Designing a minibinder against a bacterial nucleotidyltransferase

Target nucleotidyltransferase: MSRLTNILAKLRAHEVELRERGVVHVAVFGSVVRSEHRADSDVDLFVDLTPKVADDFFAYAGIAADLEQIVGQEVDVARRDRLRAHVRPSAEAQAVYAF

Starting binder: DEKEYLIKILEEFLNDEDAIEEFFKFIPEKDITKFLKEFANIYYNIFGDNDGKLREFLRVAKRFYLKIKKRYKGKISKKDLIEFLKEFLKILKQ

In silico complex, binder last:
Amino acid sequence: MSRLTNILAKLRAHEVELRERGVVHVAVFGSVVRSEHRADSDVDLFVDLTPKVADDFFAYAGIAADLEQIVGQEVDVARRDRLRAHVRPSAEAQAVYAF
Amino acid sequence: DEKEYLIKILEEFLNDEDAIEEFFKFIPEKDITKFLKEFANIYYNIFGDNDGKLREFLRVAKRFYLKIKKRYKGKISKKDLIEFLKEFLKILKQ
């Protein structure tokens, strides 16, 4: 089972809980998707959040912590709408959505 | 600018034990978690990811979220708040 497939399975298994936290979408991007990662590299995720949660930094930090626990390794969680201009097109093009 | 002013204020506060003690006379222990959340929100709304440090701030915020989640009734201590502010200051000064 690939690292990507395992991560997606864990995220999908928690879809209901994550949606209740205000997560609309979560996707894997970066080196894990391109199979260029080292075994100890962080997992790059981006999320779409409901408006209620989007501007609450501590709620965002809580979502990031929950995602890290679900995946079982360190994650870098970004908001898709806050990705830097030089990163966003590549991230969106390569992304594999869990939901 | 606002970032340099914030750094100056935090440095002066964190290096002054009497100021810290006086601050906590006016902030009940039950309100420390609320203060931490408000501080993080103000910083995020003013600065966002403009200086490229949001990833590091998020890592610190995740650690404190987990401390709060594991604590009885979601409380954090005065010591925890000071630790949080010191970590934020360190990142701001990078």

Every structure and binding outcome here came from prediction, and nothing was measured.

1. The first design combined the binder swaps L36E, K37L and I68L, all at residues that had packed against target F58. Predicted affinity was far lower than for the starting binder, which remained the incumbent. No reliable pose emerged. A charge at position 36 may have suited the aromatic ring poorly, but the swaps could not be judged separately.

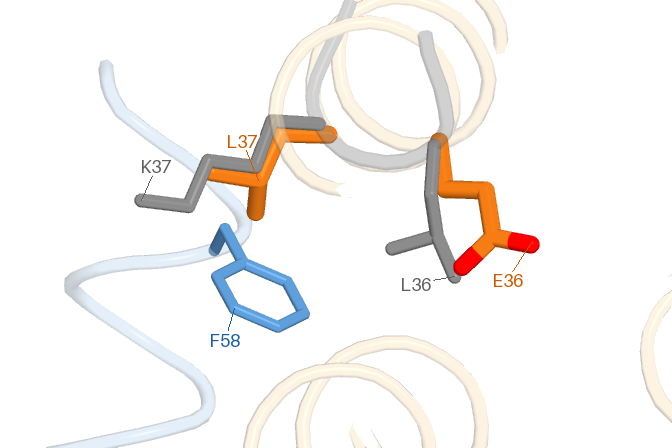
K37L and L36E beside target F58, overlaid on the earlier pose, with old side chains gray, new ones orange and target residues blue. These views use one predicted model apiece and draw its polar contacts as dashes; the text counts only contacts that most of the models share.

2. Next came K37R, K62M and Y65R. Binder K37 had touched target F58; K62 had lain against A61, A64 and A65 and paired with E68; Y65 had covered F58, G62 and A65. The design ranked far worse and could not be placed with confidence. Losing a salt bridge while putting a charge over a nonpolar patch was a plausible cause.

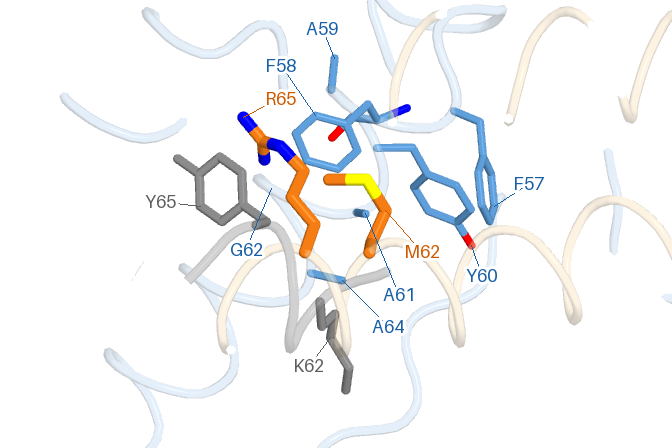
K62M and Y65R overlaid on the earlier pose, near target F57, F58, A61, G62 and A64.

3. D51E lengthened an acidic side chain in a binder loop that had no stable contact with the target. It came out behind in the prediction. Its pose was uncertain, so no contact could explain the loss.

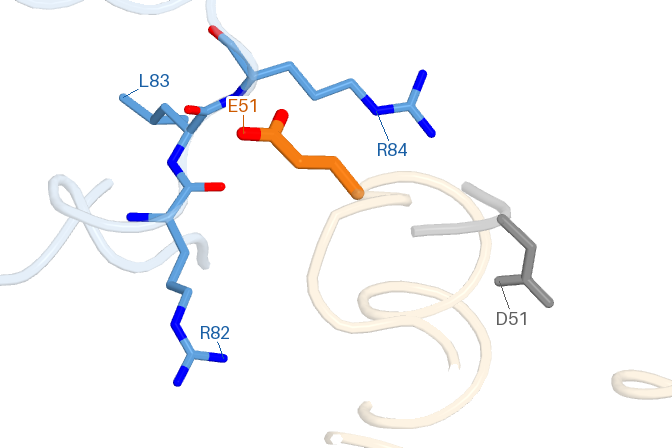
D51E overlaid on the earlier pose, near target R82, L83 and R84.

4. L58F, A61L and Y65H all fell in binder helix 4. L58 had rested on target F57, Y60, A61 and A64, binder A61 on target F57, and Y65 on target F58, G62 and A65. The predicted effect was positive, and this design became the incumbent. Binder F58 kept the leucine's partners, L61 additionally reached target F58 and A61, and H65 hydrogen-bonded to the backbone of target F58 and G62. Among other shifts, binder K37 gained a salt bridge to target D56, while binder I68 left target F58. Fuller nonpolar packing and the new hydrogen bonds probably helped, though no single swap could be credited.

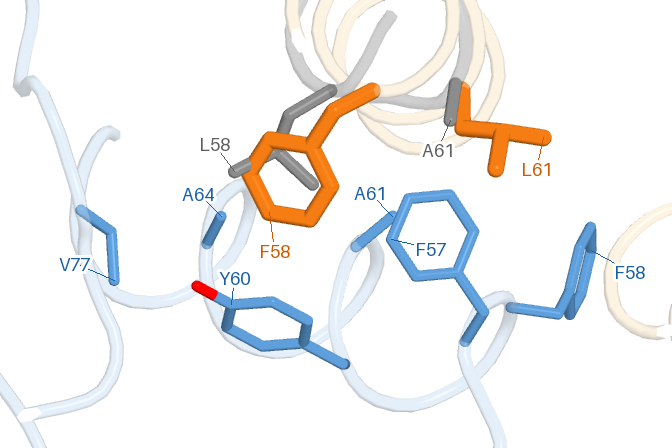
L58F and A61L with target F57, F58, Y60, A61, A64 and V77.

5. This design carried K37R, Y44D and F57R. Binder K37 had contacted target D56 and F58, Y44 had hydrogen-bonded to target R82, and both Y44 and binder F57 had packed on target F57. Together the swaps were predicted to impair binding severely. No dependable pose was found, perhaps because two aromatic neighbors of target F57 had become charged.

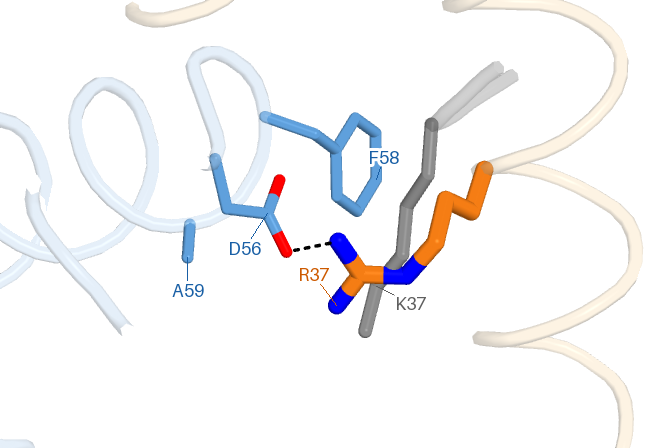
K37R with target D56, F58 and A59.

6. K37R was then made alone, replacing the lysine that paired with target D56 and leaned on F58. Predicted affinity was higher, and the swap was kept. Arginine preserved both contacts and also packed against D56, while binder T33 reached target F58 and binder N41 hydrogen-bonded to D56. The broad guanidinium group probably fitted this acidic edge better. The losses in designs 2 and 5 therefore likely came from the accompanying swaps.

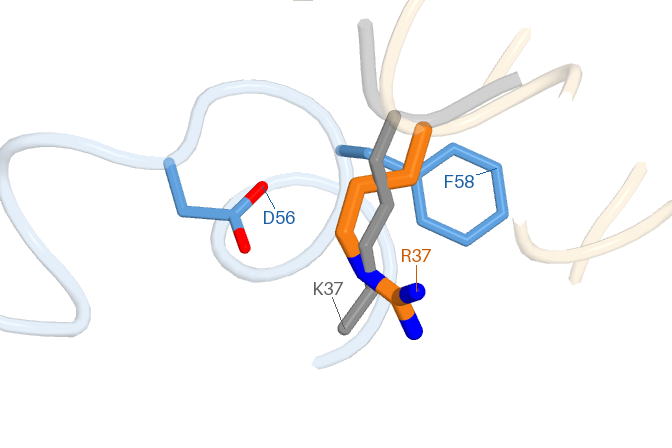
K37R with target D56 and F58.

7. K69T shortened a binder lysine that had packed on target A65 and D66 and formed a salt bridge with D66, while lying near the positive R21. The design ranked worse than the incumbent. Threonine made no lasting contact, suggesting that the lysine's reach and ion pair outweighed any repulsion from R21.

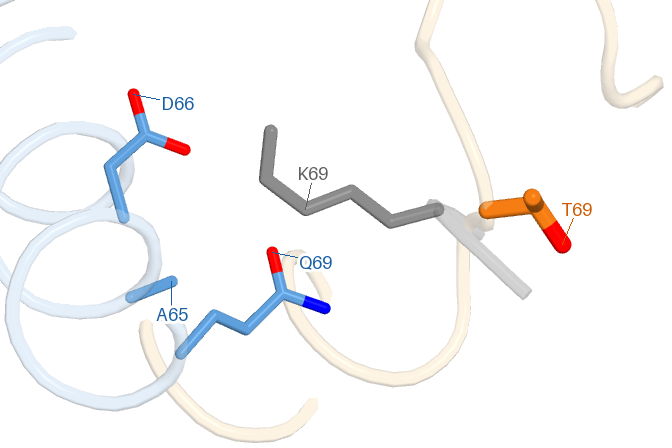
K69T with target A65, D66 and Q69.

8. N41L replaced a binder asparagine that had hydrogen-bonded to target D56 and to the backbone of target F57. Here the predicted effect was negative. Leucine settled against nothing on the target. Although similar in size, it cannot form hydrogen bonds through its side chain, which this spot apparently needed.

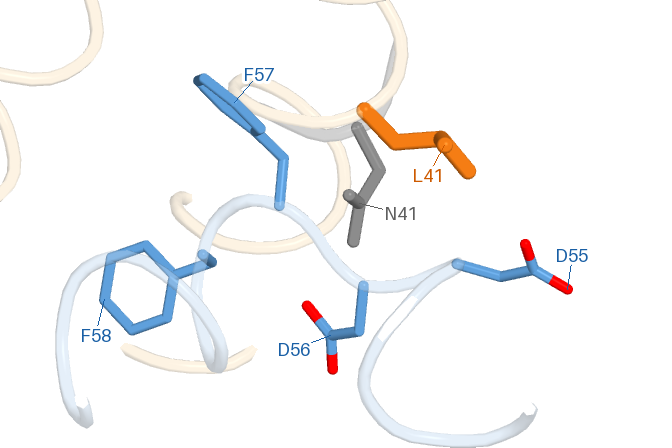
N41L with target D55, D56, F57 and F58.

9. L36V trimmed a binder residue that had packed on target F58. It came out ahead in the prediction and took over as the incumbent. Valine still touched that ring, and binder F64 now did too. The smaller side chain may have let the ring sit deeper between binder helices 3 and 4.

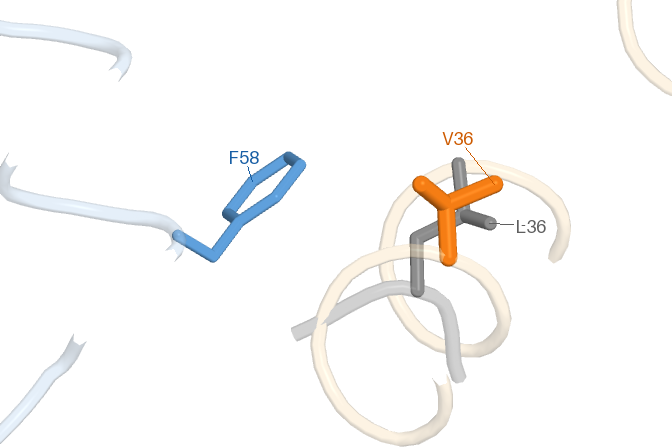
L36V with target F58.

10. K34E, K70R and F88L changed binder residues in helices 3, 4 and 5, none in regular contact with the target. The combination was predicted to improve binding, and all three were carried forward. The new side chains also stayed off the target, so contacts did not account for the gain.

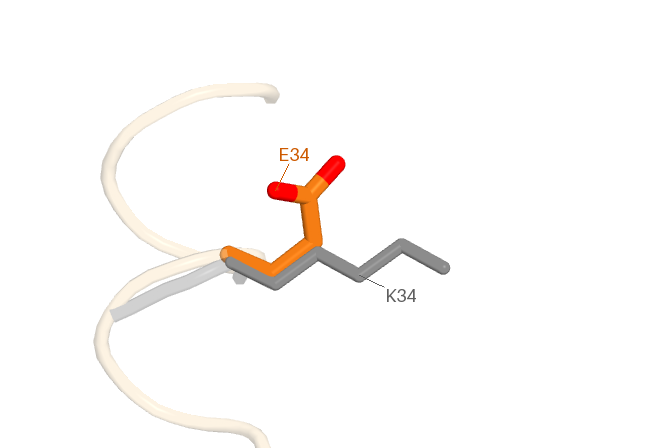
K34E, with no target residue close enough to draw.

11. F57A removed the binder ring that had packed against the target's own F57. Predicted affinity was much lower. Alanine still touched that residue, but binder T33 lost target F58 and binder K62 stopped packing on target E68. A methyl group probably left too much space unfilled, loosening the wider interface.

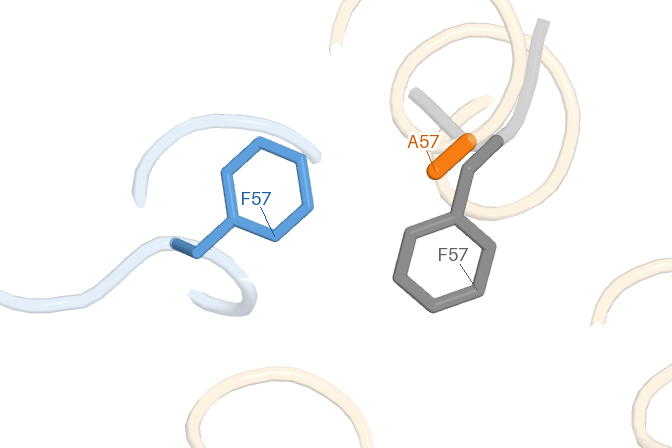
Binder F57A with target F57.

12. D31E, D51E and K67R each preserved charge at a binder position without a persistent target contact. Against the incumbent, the design ranked worse. E51 formed a salt bridge with target R84, while the other two found no partner. The contacts left the loss unexplained, and a new ion pair was evidently no guarantee of a predicted gain.

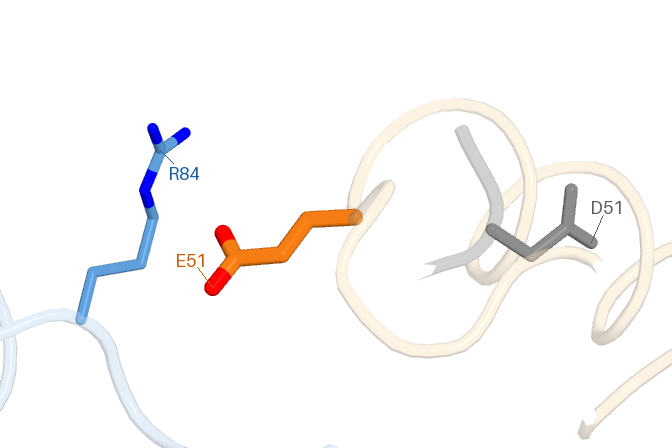
D51E with target R84, the old binder overlaid on the new pose.

13. F24V, G48K and K53L altered binder helix 2, a loop and helix 4, at sites with no steady hold on the target. The prediction put this design behind. The new residues made no stable contacts either, and binder K62 no longer packed on target E68. A smaller hydrophobic residue or a stiffer loop might have disturbed the fold.

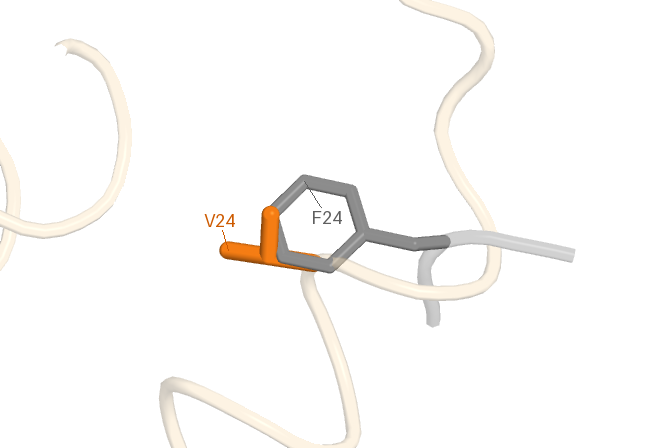
F24V, with no target residue near enough to show.

14. F13L, I42S and K73G each shrank a binder side chain that had not consistently touched the target. Predicted affinity was lower. The replacements remained clear of the target as well, so any cause was probably indirect, such as looser packing within the binder.

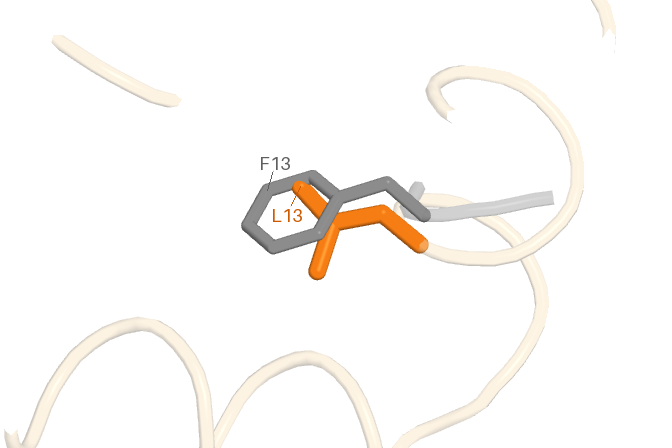
F13L, with no target residue within drawing range.

15. F57A was combined with the loop swaps R71E and K73G. Of the old binder residues, only F57 had a stable partner, target F57. The predicted effect was strongly negative. A57 only grazed that ring, binder K62 lost its packing on target E68, and binder K69 lost its packing on A65 and D66, although binder D51 paired with target R84. Given design 11, the missing phenylalanine probably explained much of the loss.

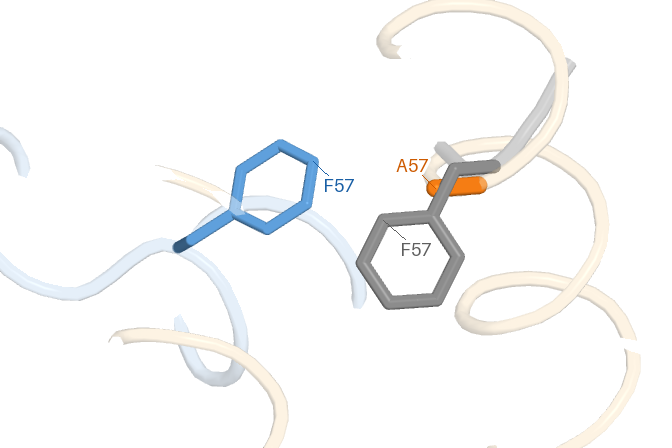
Binder F57A with target F57.

16. F35I exchanged an aromatic side chain for a branched one in binder helix 3, where the phenylalanine had no sustained target contact. The design ranked far worse. Isoleucine had none either, leaving no direct explanation at the interface. The ring may have braced the helix that presented V36, R37 and N41.

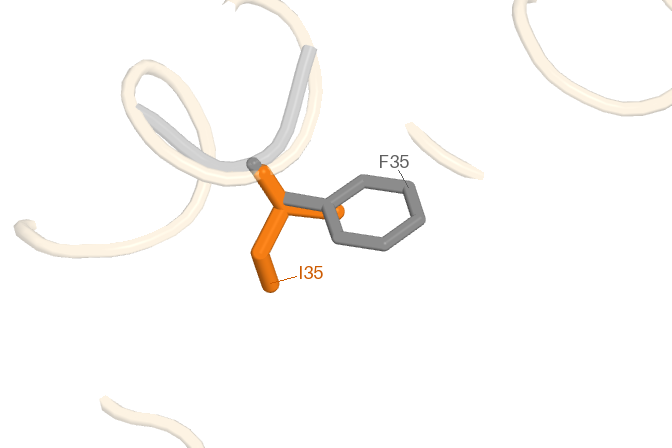
F35I, with no target residue close enough to draw.

The best design overall was design 10, which ranked far better than the start and had a confidently predicted interface. It carried K34E, L36V, K37R, L58F, A61L, Y65H, K70R and F88L.

Final binder: DEKEYLIKILEEFLNDEDAIEEFFKFIPEKDITEFVREFANIYYNIFGDNDGKLREFFRVLKRFHLKIKRRYKGKISKKDLIEFLKELLKILKQ

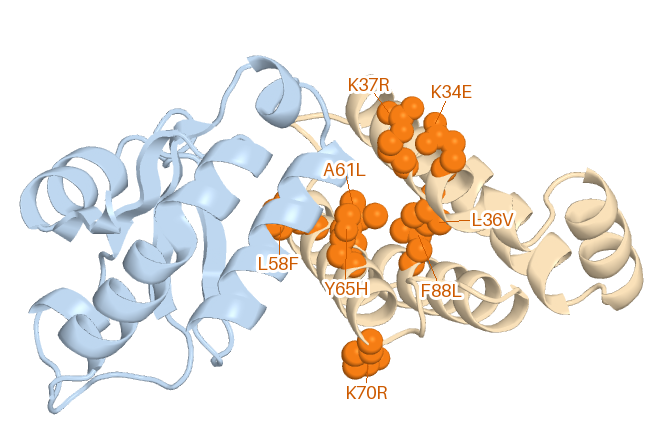
The whole final complex, with the target pale blue, the binder pale orange and side chains that differ from the start as orange spheres.

The predictions favored a binder that enclosed target F57 and F58 in largely nonpolar side chains from helices 3 and 4. Binder Y44, L54, F57, F58 and L61 surrounded target F57, with a large ring preferred to alanine at binder position 57. Binder T33, V36, A40, L61 and F64 lined target F58, with compact valine preferred to leucine at 36. Binder H65 added packing and backbone hydrogen bonds, though it was tested only alongside L58F and A61L.

Around this center, the predictions favored matched polar groups on the binder: arginine at 37 and asparagine at 41 for target D56, and a long positive side chain at 69 for target D66. Binder K62, R55 and D49 also formed modelled salt bridges with target E68, D76 and R82, respectively, though none was tested alone. Changes to avoid, by the predictions, were removing the ring at binder 57 or 35, making 41 nonpolar, shortening 69 and lengthening D51. Less certainly, because those swaps came in groups, they also disfavored charges at binder 36, 44, 57 and 65 and shrinking hydrophobic residues in binder helices 1 and 2.